Designing a minibinder for Mediator subunit 31

The target was Mediator of RNA polymerase II transcription subunit 31, from Nematocida.

Target sequence: MSKRFLQELEFVQCLSNPNYLQHLYQKGYFNKKEFKDFLVYLQYWKRPEYAQHLIFPQTLNILNLLIHSEEFVESLKYKQVADFLSSQQYFQWKSRR

Starting binder sequence: DEEVRLLSKIMLKHPVEVGRLFFNAAIEIRTPEQESFFLRVVAASARMKDARVLEALEDAARRTSRVDPRMGAKLLATVLANS

All structures and outcomes below were computed rather than measured, and remain plausible but unverified predictions.

Round 1. One would expect the F37S variant to bind the target more weakly than the starting design. F37, in the binder's third helix, had rested against target residues Q80 and F84. The serine variant could not be placed on the target with confidence, but so small and polar a side chain probably could not stand in for a ring lying beside another aromatic residue. The starting design remained the current lead.

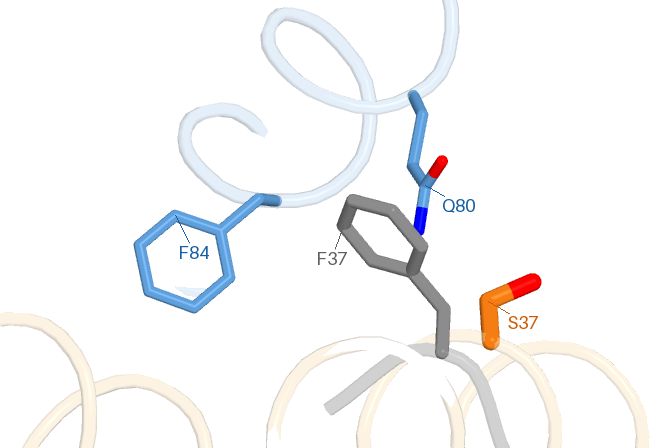
The F37S replacement beside target Q80 and F84, with the old side chain in gray, the new one in orange and the target's residues in blue. Each close-up shows one of several predicted models, with close polar atoms joined by dashes; the description keeps to bonds found in a majority of the models.

Round 2. The predicted outcome of I10D was a less stable complex, and the replacement was dropped. I10, in the binder's first helix, had touched target E71 and F72. No reliable arrangement emerged for the variant. A reasonable inference is that aspartate was doubly unsuitable, bringing a negative charge close to both a glutamate and a nonpolar ring.

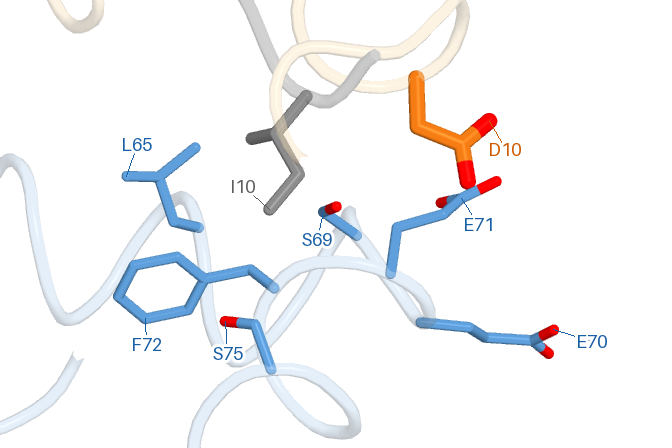
I10D laid onto the earlier design's pose, with target residues including L65, E71, F72 and S75.

Round 3. When L21F and E28D were put into the binder together, predicted affinity held about level. Both positions lay in the second helix, where L21 had contacted target L85, and E28 had lain against target S87, Q88 and F91. Each replacement preserved the character of its side chain, one hydrophobic and the other acidic, which may explain the similar result. The variant's position on the target was uncertain, however, and the two effects could not be separated. Neither replacement was kept.

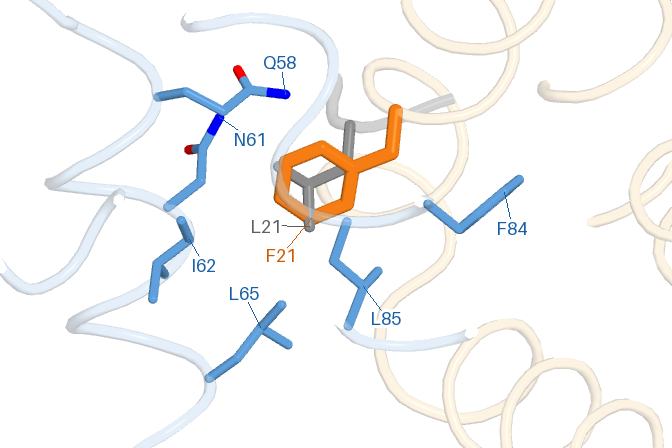
L21F among target residues including I62, L65, F84 and L85.

Round 4. F37T was evaluated for its effect on binding, and the computed call was unfavorable. Threonine offered one more methyl group than serine, but presumably still too little nonpolar surface to cover target Q80 and F84 as phenylalanine had. Its own contacts could not be established, and the current lead retained F37.

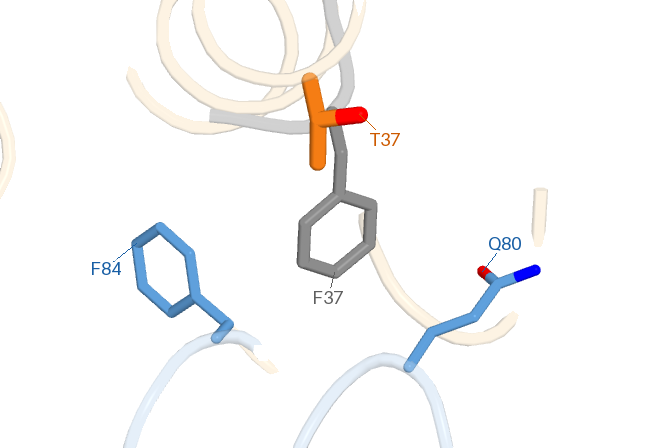
F37T with target Q80 and F84.

Round 5. The pair E28R and R30E was predicted to be neutral for binding. It reversed the charge at binder position 28, beside target S87, Q88 and F91, and also at position 30, a loop residue that had made no consistent contact with the target. The binder's net charge was unchanged. Without a dependable structure of the variant, it was unclear whether both replacements were harmless or one offset the other. The current lead stood.

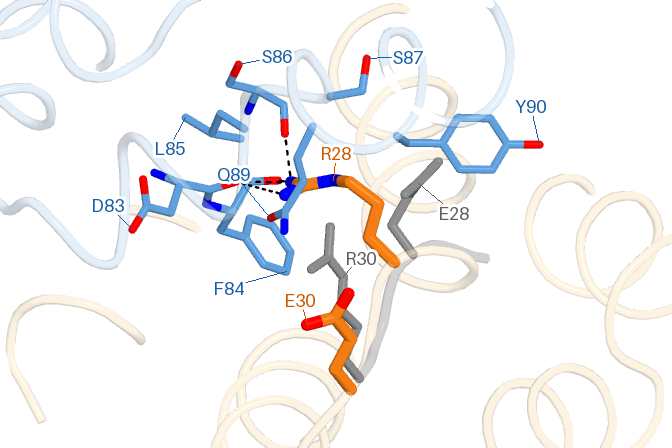
E28R and R30E with target residues including D83, F84, S87 and Y90.

Round 6. One would expect the E28I variant to bind about as tightly as the current lead. Isoleucine preserved the contacts with target S87, Q88 and F91 and also reached target Y90, as a nonpolar side chain near aromatic rings might. Elsewhere, binder K9 met target E71, and binder I27 met target F91. However, binder E3, L21 and F37 lost touch with target V81, L85 and F84, respectively. The gains and losses may have cancelled, and E28I was not carried forward.

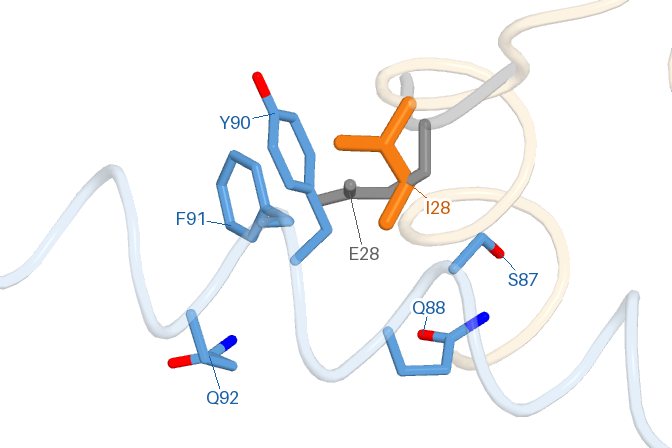
E28I with target S87, Q88, Y90, F91 and Q92.

Round 7. The modelled outcome of N24E was a complex of essentially unchanged stability. N24, in the binder's second helix, had only grazed target Q58 and Q88, so there was perhaps little to lose by introducing a longer, charged side chain. Where the glutamate lay remained unresolved, and the current lead kept its asparagine.

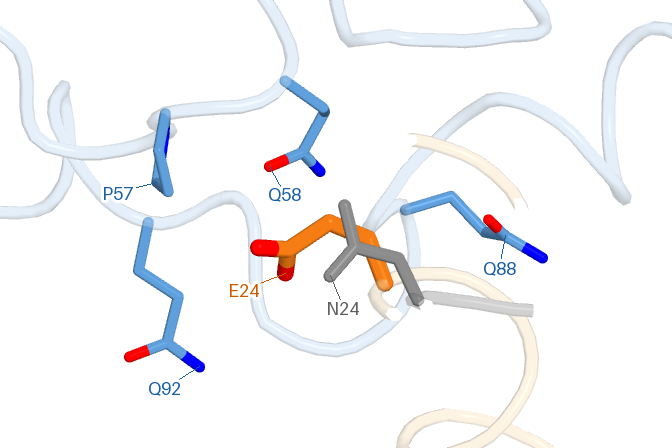
N24E with target P57, Q58, Q88 and Q92.

Round 8. When F37Y was put into the binder, predicted affinity fell. Tyrosine retained the ring that had lain against target Q80 and F84 and added only a hydroxyl, yet the variant had no well-defined placement. Loss of size therefore could not explain every result at this position. Serine, threonine and tyrosine all carry a hydroxyl, which suggested that the site preferred a wholly nonpolar side chain. F37 stayed.

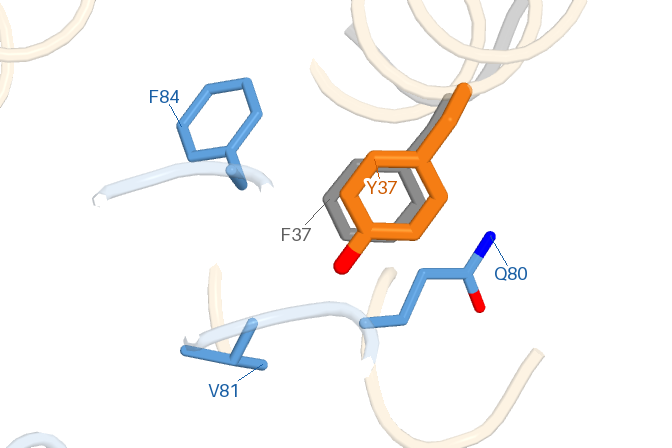
F37Y with target Q80, V81 and F84.

Round 9. N24D and E28N were evaluated together, and the computed call on binding was neutral. In effect, the pair moved a negative charge one turn along the binder's second helix, from the position beside target S87, Q88 and F91 to the one that had brushed target Q58 and Q88. The new contacts were too uncertain to explain the result, and the pair was set aside.

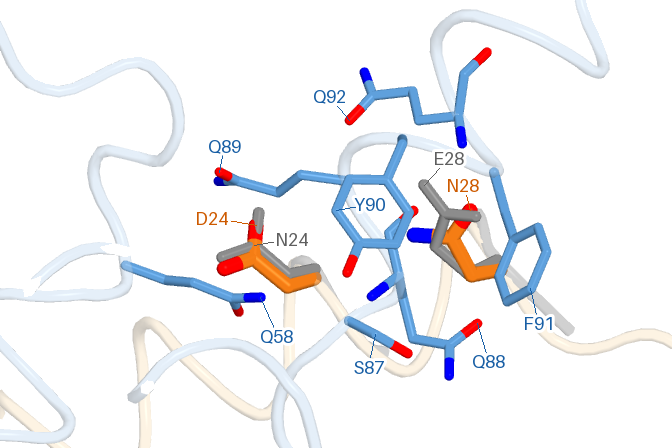
N24D and E28N with target residues including Q58, S87, Q88 and F91.

Round 10. R20Y was predicted to be neutral for binding. R20, in the binder's second helix, had leaned on target N61, whereas the more rigid tyrosine only skimmed target Q58 and N61. Binder K9 also picked up a contact with target E71. The arginine's charge thus appeared dispensable, but the ring brought no evident advantage, and the starting design was still the current lead.

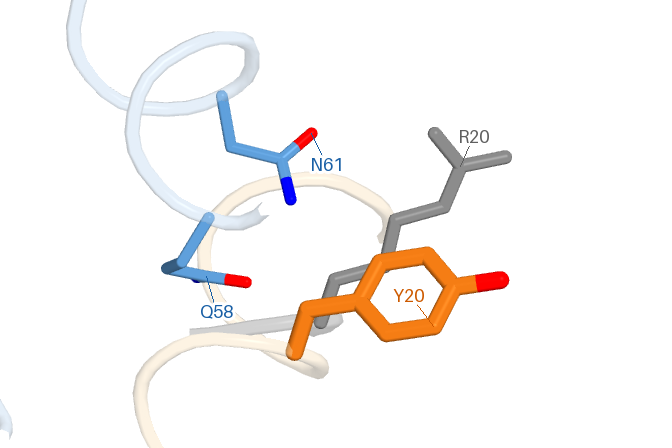
R20Y with target Q58 and N61.

Round 11. One would expect the variant carrying L6T and E28N to bind more tightly than the current lead. In the binder's first helix, T6 touched target S75 and Y78, as leucine had. N28 kept the glutamate's contacts with target S87, Q88 and F91 and added a hydrogen bond to the backbone of target F91. An amide can donate a hydrogen bond where a carboxylate cannot, which offered a possible explanation. Neither replacement had been tried alone, though, and E28N had brought no gain alongside N24D, so the credit belonged to the pair. Both entered the current lead.

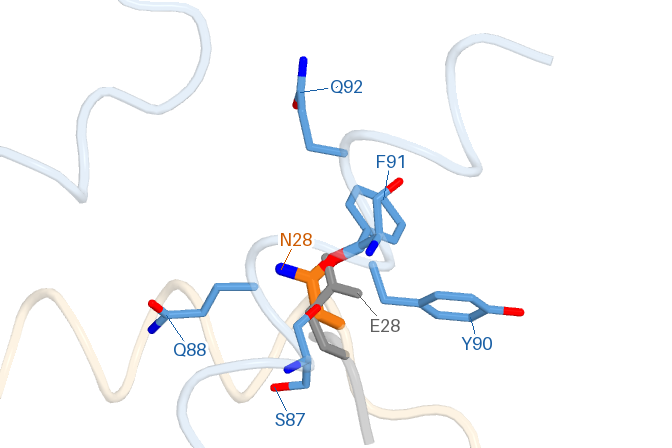
E28N with target S87, Q88, Y90, F91 and Q92.

Round 12. The predicted outcome of E3P was a large stabilization of the complex. In the current lead, E3 had touched target Y78 and Q80, and proline touched the same residues, so the contacts did not account for the gain. Position 3 lay at the beginning of the binder's first helix, where proline is well tolerated because its missing backbone NH is not needed for helical hydrogen bonding. It may have steadied the start of the helix while presenting an uncharged ring to target Y78. P3 was carried forward.

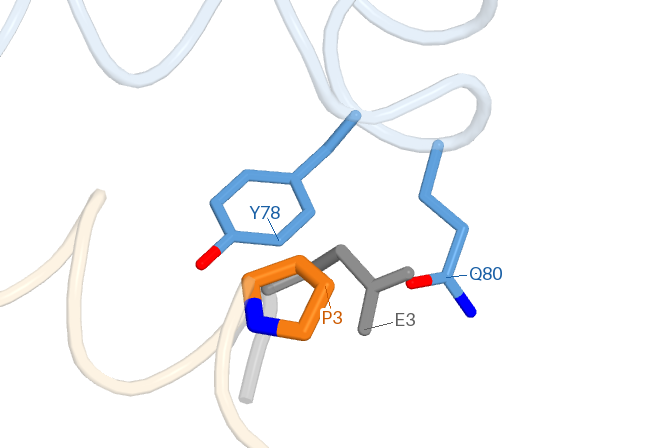
E3P with target Y78 and Q80.

Round 13. When I10A was put into the binder, predicted affinity rose. Alanine still reached target E71 and F72, while the contacts around it shifted. Binder T6 exchanged target Y78 for E74, binder K9 met target E71, and H14, in a binder loop, formed a hydrogen bond to the backbone of target H68. Binder L7 lost its contact with target V81. The smaller side chain may have let the first helix settle more favorably, without the charge that aspartate had introduced in round 2. This variant became the current lead.

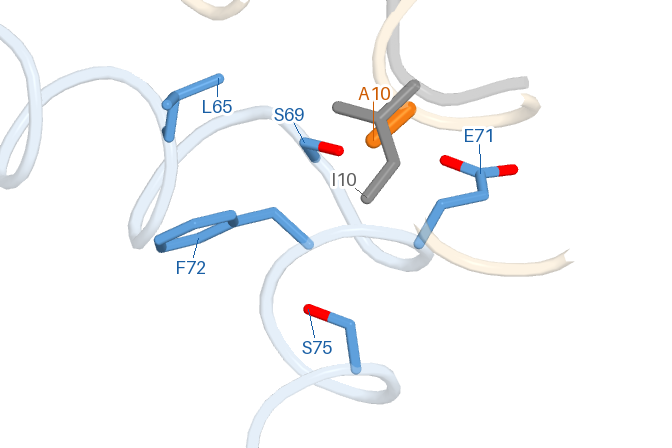
I10A with target L65, S69, E71, F72 and S75.

Round 14. T6L was evaluated for its effect on binding, and the computed call was favorable. Threonine had touched target E74 and S75, and the restored leucine extended that reach to target E71 and Y78. Its neighbor L7 gained target S75 and V81 while leaving target F84, and binder A10 and N28 lost contact with target E71 and Y90, respectively. The longer nonpolar side chain probably covered this surface more fully. That cast doubt on threonine's contribution in round 11, although P3 and A10 had since changed its surroundings. L6 was kept.

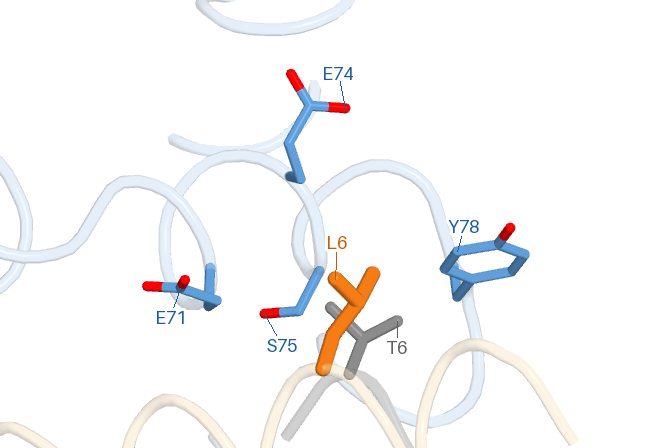
T6L with target E71, E74, S75 and Y78.

Round 15. R20N was predicted to be neutral for binding. Where arginine had rested against target N61, asparagine formed a hydrogen bond to it. Binder N24 gained a hydrogen bond to target Q58 but gave up both its bond and its packing with target Q88, and binder L21 lost target F84. The new polar contacts seemed merely to compensate for those lost. As in round 10, position 20 tolerated a change without benefiting, and R20 stayed.

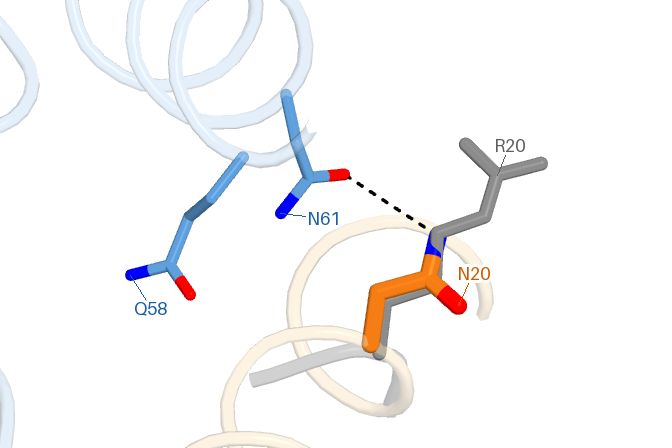
R20N with target Q58 and N61.

Round 16. One would expect the L7H variant to bind more weakly than the current lead. L7, in the binder's first helix, had lain against target S75 and V81. Histidine contacted target F72, V81 and F84 and formed a hydrogen bond to target S75. Further hydrogen bonds joined binder Q34 to target S86 and the backbone of target D83, and binder R40 to target Q80. Meanwhile, binder H14 and L21 both lost target L65, and binder E17 no longer packed against target N61. Placing a polar ring among hydrophobic residues and loosening the packing elsewhere may have cost more than the new bonds returned. The replacement was dropped.

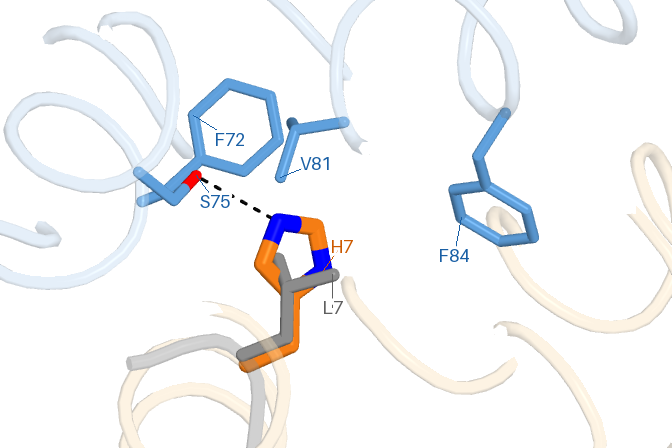
L7H with target F72, S75, V81 and F84.

The best design overall was the one from round 14, which differed from the start by E3P, I10A and E28N. It ranked far above the starting design, and its interface was predicted with confidence.

Final binder sequence: DEPVRLLSKAMLKHPVEVGRLFFNAAINIRTPEQESFFLRVVAASARMKDARVLEALEDAARRTSRVDPRMGAKLLATVLANS

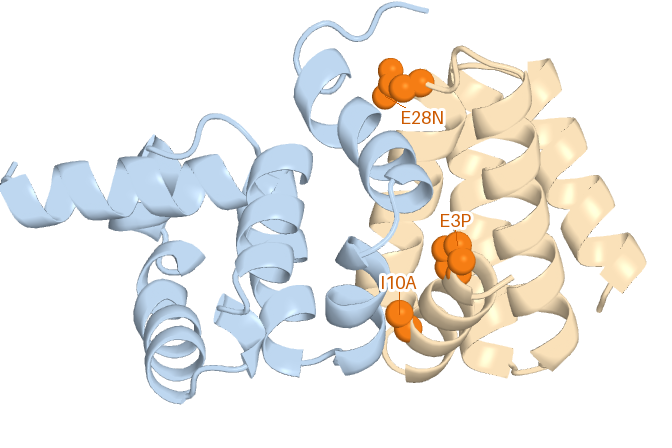
The whole final complex, with the target in pale blue, the binder in pale orange and the side chains that differ from the start as orange spheres.

Taken together, the predictions favored a binder that covered the target's hydrophobic L65, F72, V81, F84 and L85 with nonpolar side chains. In the final model, binder L21 spanned much of this surface, binder V18 met target L65, and binder F22, A25, F37 and F38 gathered around target F84. Position 37 did best as phenylalanine. Along the first helix, the preferred residues were proline at 3 beside target Y78, leucines at 6 and 7, and a small alanine at 10 against target F72.

Polar contacts surrounded this core. Binder K13 formed a salt bridge with target E71, and binder H14 bonded to the backbone of target H68, though neither position was varied. Asparagine at 28, whose hydrogen bond went to the backbone of target S87 in the final model, was favored only as part of a pair, and binder positions 20, 24 and 28 were generally tolerant. The predictions argued against serine, threonine or tyrosine at 37, aspartate at 10 and histidine at 7, and gave no support to trading hydrophobic packing for extra hydrogen bonds.